A helical minibinder against a bacterial single-stranded DNA-binding protein

The target was a single-stranded DNA-binding protein from Actinomycetes, a member of a family that coats and protects exposed DNA strands. Its site was a surface of strands and adjoining loops, mixing aromatic, polar and charged side chains.

Target sequence: MTITTKPSVSGFIATTPRRSETREGRTKFYARFAQSHAQRNDDGTFTQLDSSFSNIVAYGEAAEWALANLQKGDAFIAQGNERSYTQQRDGQAVEGEEFIANKISHDPARHPYVVDRTPRASRGQERQVSSPLDDPFNAPRPQTQAAPALGR

Starting binder, 64 residues: SEEDRRQQREAIQILAEIFRPDDGISKSTLRMLKRMLRQEYESKGLIDPELAGEFAYYESRLDQ

Predicted complex (target, then binder):
């Protein structure tokens, strides 16, 4: 039995993320990203090799998250696939590559965070209050886990 | 070559995008990204006088 693996990249967001939409109306996230490359020497030190700049793209909900949360300089990790493309530039066909992220996040070693463990129903109710009269079980029992008291 | 010049123009564009003044990004972040970009183009042997001048310009801005 083997572990299923998928391609991933990590690095730094190098340009301000750009929002666009596909022809089908899906949100698209686009940015350049940078990677450092290093080689471990026999004595345990590292030799810096070079860096590379490439393109990263996401669609849909991953794109919405990336546009809201990633900025230039952020360290990130993404799972997805590389895609080759050809485009016209100065009248010439130019080959390029981009990484299409299915999942994308900050690198928590460089960007620590606290996981939001609020139940989804409670988060949705912060903008919405329910009347006590709308609770069909309110009269016969106390409700110890009522929706957050956001007021009316 | 024509491909070399295309890549050099792209590097200049990437530098300009890194250093857009309205982003509020720290100088240390800008130094890191600039250094990484320079490392790529040095390894390819693509640092011509124009591109070297662009790197020097942005380096001088970071030293202020």
């Amino acid at each position: 039995m083997t572990i299923t693996t998928k391609p991933s990249v990590s690095g730094f967001i190098a340009t301000t993320p750009r929002r666009s939409e596909t022809r089908e109306g899906r949100t698209k996230f686009y940015a350049r990203f940078a990677q450092s490359h290093a080689q471990r020497n026999d004595d345990g030190t590292f030799t810096q090799l070079d860096s590379s700049f490439s393109n990263i793209v996401a669609y849909g909900e991953a794109a919405e998250w990336a546009l809201a949360n990633l900025q230039k300089g952020d360290a990130f990790i993404a799972q997805g696939n590389e895609r080759s493309y050809t485009q016209q530039r100065d009248g010439q066909a130019v080959e390029g590559e981009e990484f299409i992220a299915n999942k994308i996040s900050h690198d928590p070693a460089r960007h620590p965070y606290v996981v939001d463990r609020t139940p989804r129903a409670s988060r949705g109710q912060e903008r919405q209050v329910s009347s006590p009269l709308d609770d069909p079980f309110n009269a016969p029992r106390p409700q110890t886990q009522a929706a957050p008291a956001l007021g009316r | 070559s024509e491909e070399d010049r295309r890549q050099q123009r792209e590097a200049i564009q990437i530098l300009a995008e890194i250093f857009r003044p309205d982003d509020g990004i720290s100088k240390s972040t800008l130094r890191m990204l600039k250094r990484m970009l320079r490392q790529e183009y040095e390894s390819k042997g693509l640092i011509d006088p124009e591109l070297a001048g662009e790197f020097a310009y942005y380096e001088s801005r970071l030293d202020q």

The binder met this surface with two helices and the loop between them. Each mutant was compared with the working design, the best one up to that point. All structures and effects described here were predicted by computation and judged at the interface, not measured.

The first mutant was I14L, in the binder's first helix, where Ile14 lay against the target's Arg32 and Phe53. It ranked higher and became the working design. Leucine kept the same partners, while the binder's Glu17 moved its salt bridge from the target's Arg32 to Arg18. Leucine may have fitted better, and it generally suits a helix better than β-branched isoleucine.

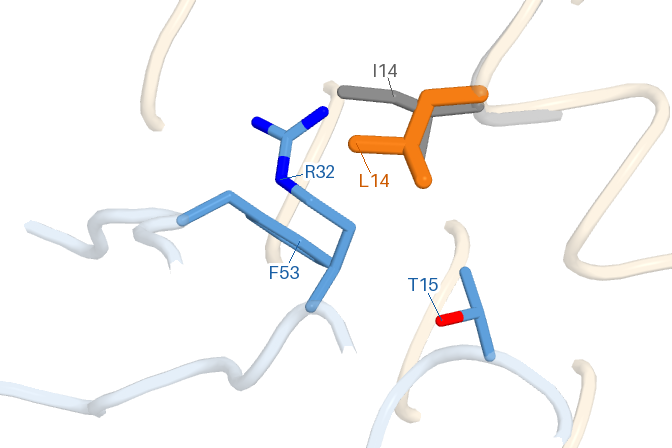
I14L beside the target's Thr15, Arg32 and Phe53, with the old side chain gray, the new one orange and target residues blue. The close-ups each come from a single predicted structure, whose polar contacts are dashed; the text counts only contacts that most of the models share.

D23V replaced a loop aspartate that had no persistent contact with the target. The calculation strongly disfavored it and gave no reliable binding mode. Contacts did not explain this, though aspartate often stabilizes turns that valine fits poorly.

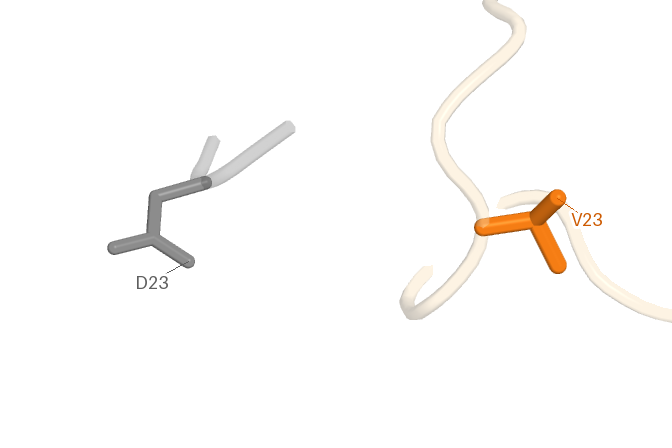
D23V overlaid on the working design's pose, with no target residue near enough to show.

M36Y altered the second helix, where Met36 nestled among the target's Phe12, Ala34, Gln35, Ser36, Ser51 and Phe53. This mutant ranked far lower, and its placement was uncertain. A rigid ring probably could not follow the contours that flexible methionine filled.

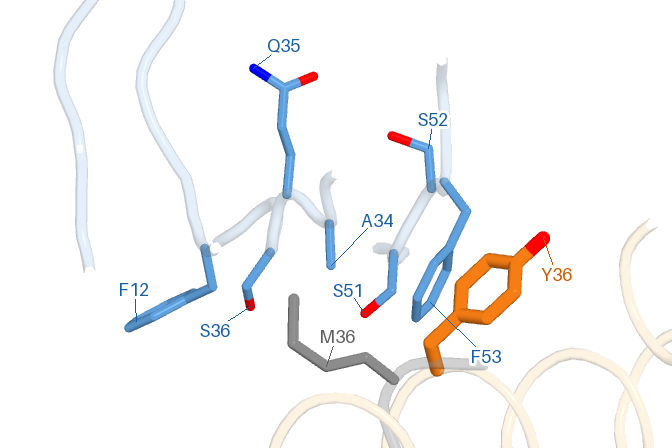
M36Y overlaid on the working design's pose, with the target's Phe12, Ala34 and Phe53.

In E40K, lysine replaced a second-helix glutamate that rested on the target's Ser51 and Ser52 and hydrogen-bonded to the Phe53 backbone. The ranking was essentially unchanged, so the working design stood. Lysine only grazed Ser51 and Phe53, and several contacts elsewhere lapsed. Tolerance of a charge reversal suggested that glutamate offered little net benefit.

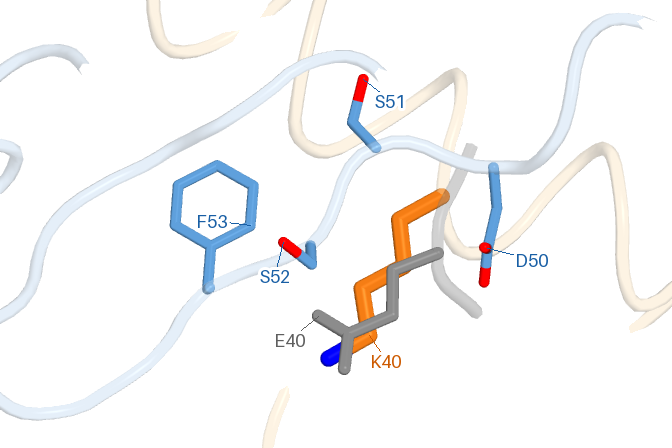
E40K near the target's Asp50, Ser51, Ser52 and Phe53.

M36R put arginine in place of the methionine lying against the target's Phe12 and Phe53. It was heavily disfavored, and the complex could not be modelled with confidence. Burying a charged group in this partly aromatic pocket was probably too costly.

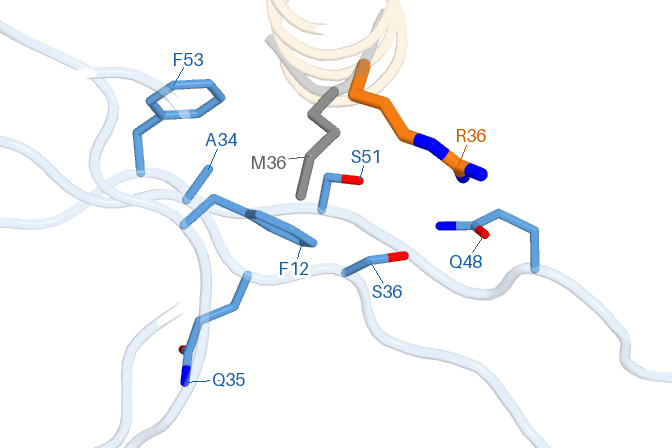
M36R overlaid on the working design's pose, with the target's Phe12, Ser36 and Phe53.

Ile18, in the first helix, touched the target's Phe53 and made a backbone hydrogen bond with Lys72. Its substitution in I18N ranked much lower, leaving no dependable pose. Asparagine has the same backbone atoms, so the likelier cause was lost nonpolar bulk or a weakened helix.

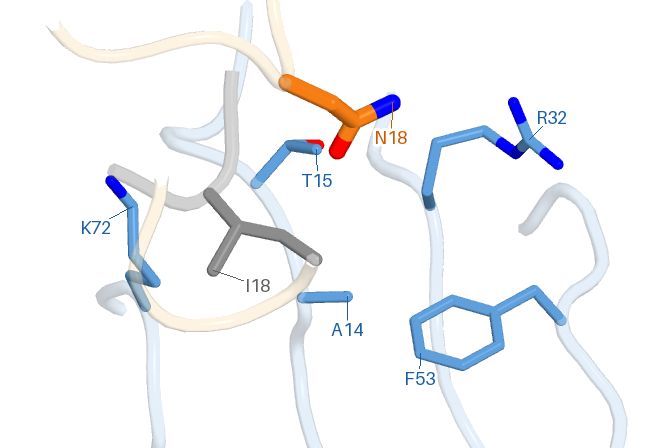
I18N overlaid on the working design's pose, near the target's Phe53 and Lys72.

E40A shortened the glutamate that reached the target's Ser51, Ser52 and Phe53 backbone. The calculation favored it, and it joined I14L in the working design. Alanine sat against Ser51 and Phe53, although the hydrogen bond was gone and the binder's Ile18 no longer touched Phe53. A small, helix-forming residue may have fitted closely without the cost of desolvating a charge.

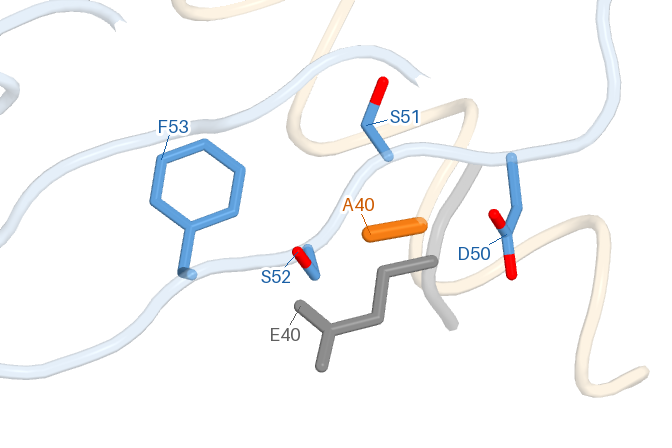
E40A beside the target's Ser51, Ser52 and Phe53.

With L14S, serine replaced the leucine resting on the target's Arg32 and Phe53. The mutant ranked far lower and had no well-defined position on the target. Serine was presumably too short and polar to cover the phenyl ring and the arginine's hydrocarbon stem.

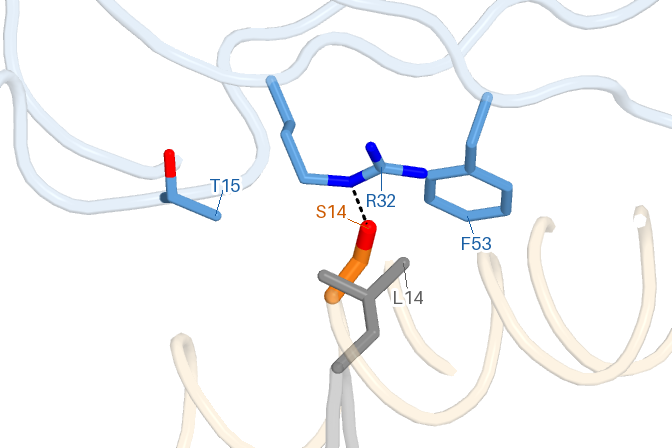
L14S with the target's Thr15, Arg32 and Phe53.

T29R changed a second-helix threonine that only brushed the target's Lys72 and Gly73. It was strongly disfavored. The new arginine approached the target's Arg110, and the binder's Leu33 lost contact with Lys72, suggesting that repulsion and added bulk disturbed the neighboring packing.

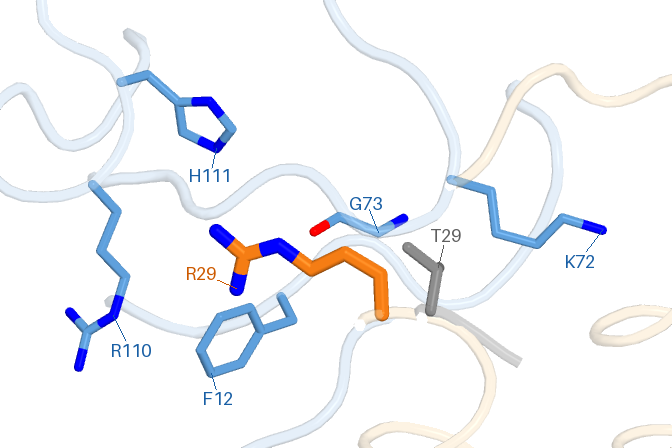
T29R among the target's Lys72, Gly73, Arg110 and His111.

One helical turn along, L33P replaced a leucine that leaned on the target's Ala14 and Lys72. It ranked far below the working design, with no credible docked arrangement. Proline lacks the amide hydrogen that a helix needs, so it probably distorted the helix as well as removing leucine's packing.

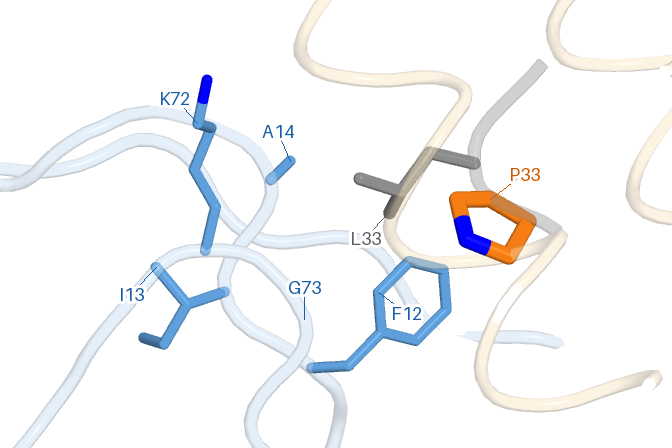
L33P near the target's Phe12, Ala14 and Lys72.

M36T returned to the methionine spanning the target's surface from Phe12 to Phe53. The calculation disfavored it by a wide margin. Of the former partners, threonine reached only Phe53, and was apparently too short to fill the pocket.

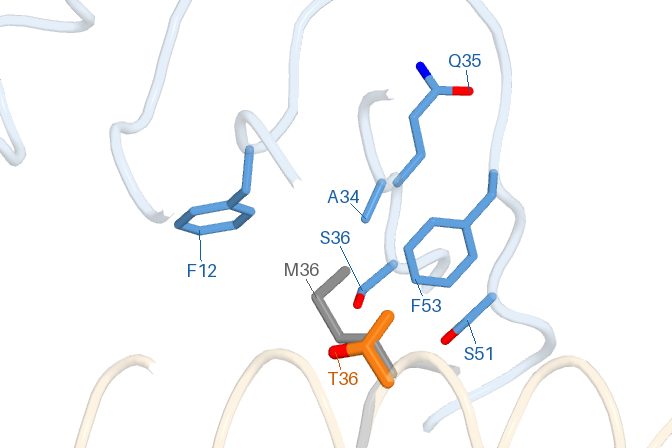
M36T with the target's Phe12, Ala34, Ser51 and Phe53.

M36K exchanged the same methionine, with its contacts to both target phenylalanines, for a similarly long and flexible chain. This mutant ranked much lower and could not be placed reliably. Reach alone was evidently insufficient, and the pocket seemed to require an uncharged tip.

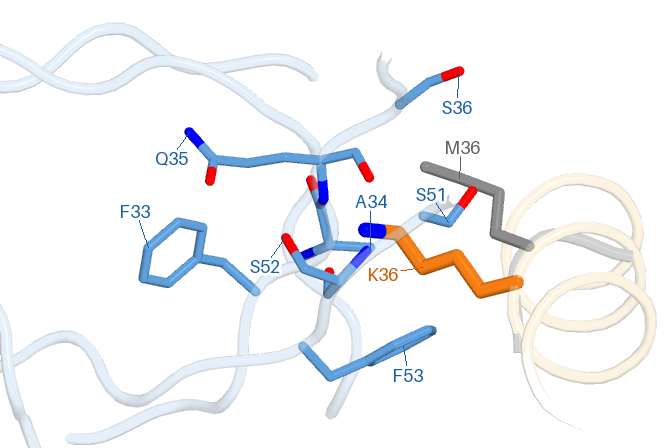
M36K overlaid on the working design's pose, near the target's Ala34, Ser36 and Phe53.

Glu42, in the second helix, had no lasting contact with the target. Its replacement in E42G was sharply disfavored. Glycine made no contact either, and the binder's Thr29 settled against the target's Gly73. The interface offered no clear explanation, but glycine's flexibility may have destabilized the helix.

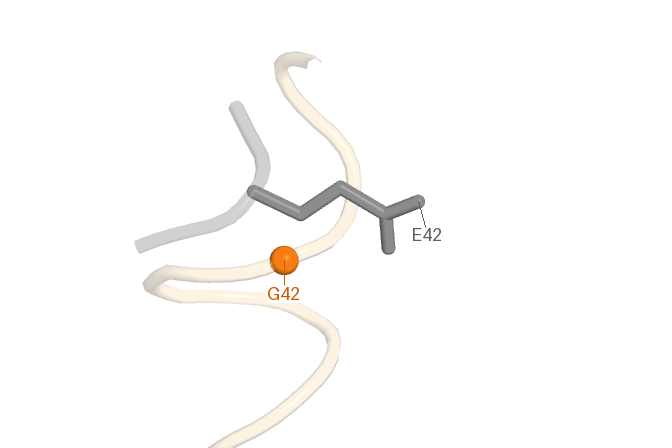
E42G, with no target residue close enough to appear.

R20A removed a loop arginine that lay near the target's like-charged Arg18. The mutant ranked higher, and the working design became I14L/R20A/E40A. The backbone of Ala20 hydrogen-bonded to the target's Lys72, and the binder's Glu17 switched its salt bridge from Arg18 back to Arg32. Relief of repulsion probably let the loop settle against the target.

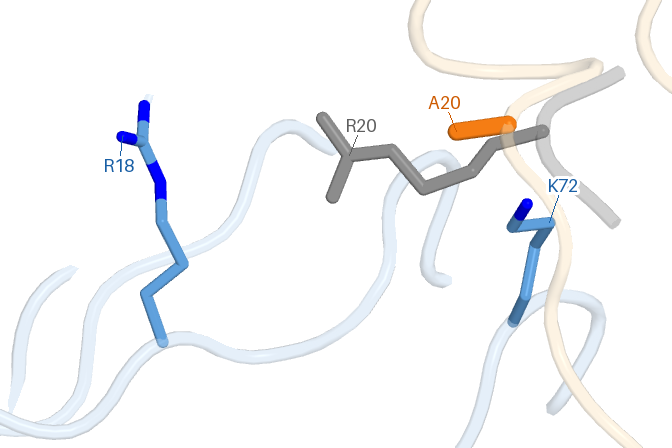
R20A with the target's Arg18 and Lys72.

M32V shortened a second-helix methionine that lay on the target's Phe12. It ranked lower. Valine made no sustained contact, and the binder's Met36 also lost Phe12. A hydrogen bond gained between the binder's Ser43 and the target's Asp50 apparently did not compensate for uncovering the ring.

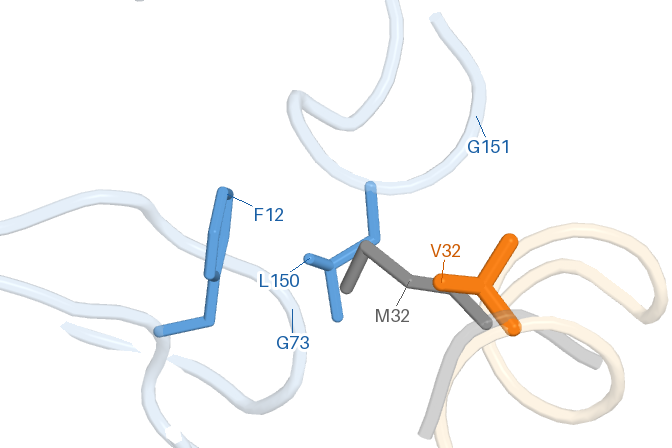
M32V near the target's Phe12 and Gly73.

E10K reversed the charge of a first-helix glutamate that by then only skimmed the target's Arg32. The calculation disfavored it. Lysine found no stable partner, and the loss of a loose attraction to Arg32 was a plausible cause.

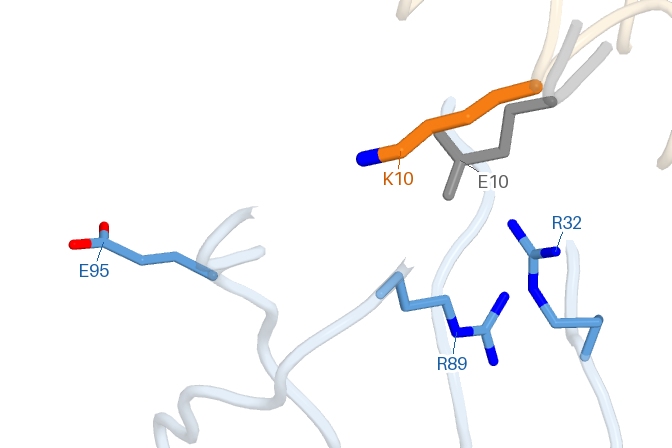
E10K with the target's Arg32, Arg89 and Glu95.

L14K introduced lysine where leucine covered the target's Arg32 and Phe53. It ranked far lower, with no trustworthy pose. A positive charge was probably ill suited both to the nonpolar contact and to the neighboring arginine.

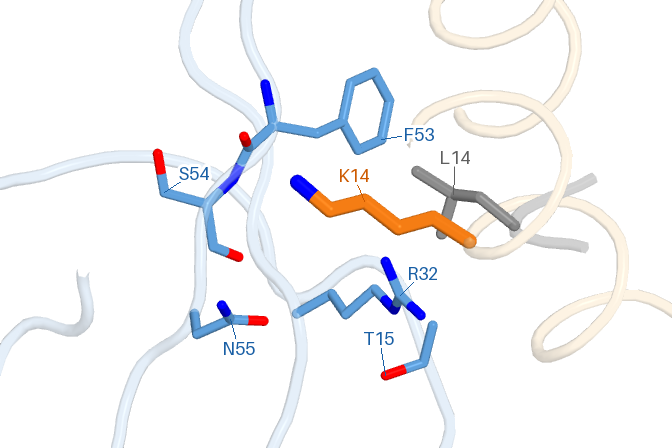
L14K overlaid on the working design's pose, beside the target's Arg32 and Phe53.

A40I enlarged the alanine that sat against the target's Ser51 and Phe53. It was strongly disfavored, and the binder's position became uncertain. Glutamate and lysine had been accommodated here, perhaps because they could bend toward solvent, whereas isoleucine branches near the backbone and probably crowded the target's strand.

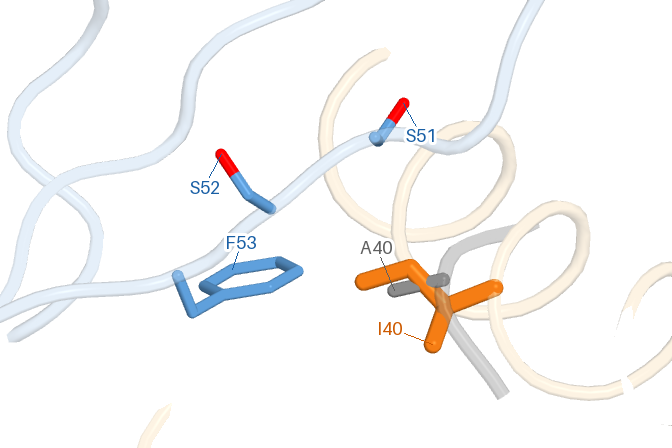
A40I against the target's Ser51, Ser52 and Phe53.

The best design overall was I14L/R20A/E40A, which ranked far higher than the starting binder and had a confidently predicted interface.

Its sequence was: SEEDRRQQREAIQLLAEIFAPDDGISKSTLRMLKRMLRQAYESKGLIDPELAGEFAYYESRLDQ

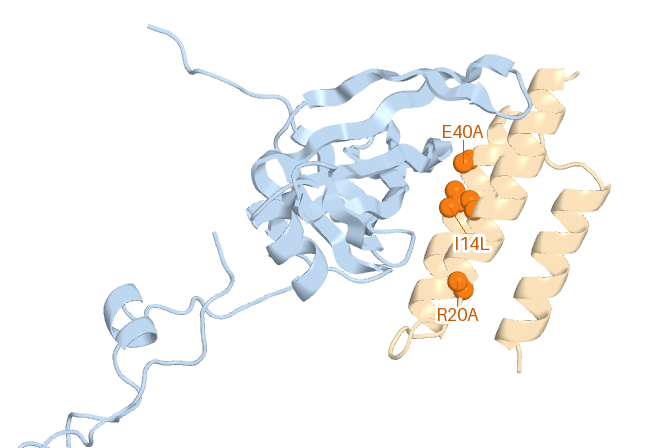
The whole final complex, with the target pale blue, the binder pale orange and the substituted side chains as orange spheres.

The predictions favored a binder that covered the target's Phe12 and Phe53 with well-fitted nonpolar side chains. Binder position 36 called for methionine, since aromatic, short and positively charged replacements all ranked far lower. Leucine was preferred at 14, methionine at 32 and alanine at 40, while Ile18 and Leu33 were best retained.

Around this core, the modelled interface paired the binder's Glu17 with the target's Arg32, and the backbones of Ile18 and Ala20 with the target's Lys72. The calculations favored keeping Glu10 and avoiding positive charge at binder positions 10, 14, 20 and 29, all near target arginines. They also disfavored branched bulk at 40, proline or glycine at the second-helix positions tested, and valine in place of the loop's Asp23, a sign that residues shaping the binder could matter even without touching the target.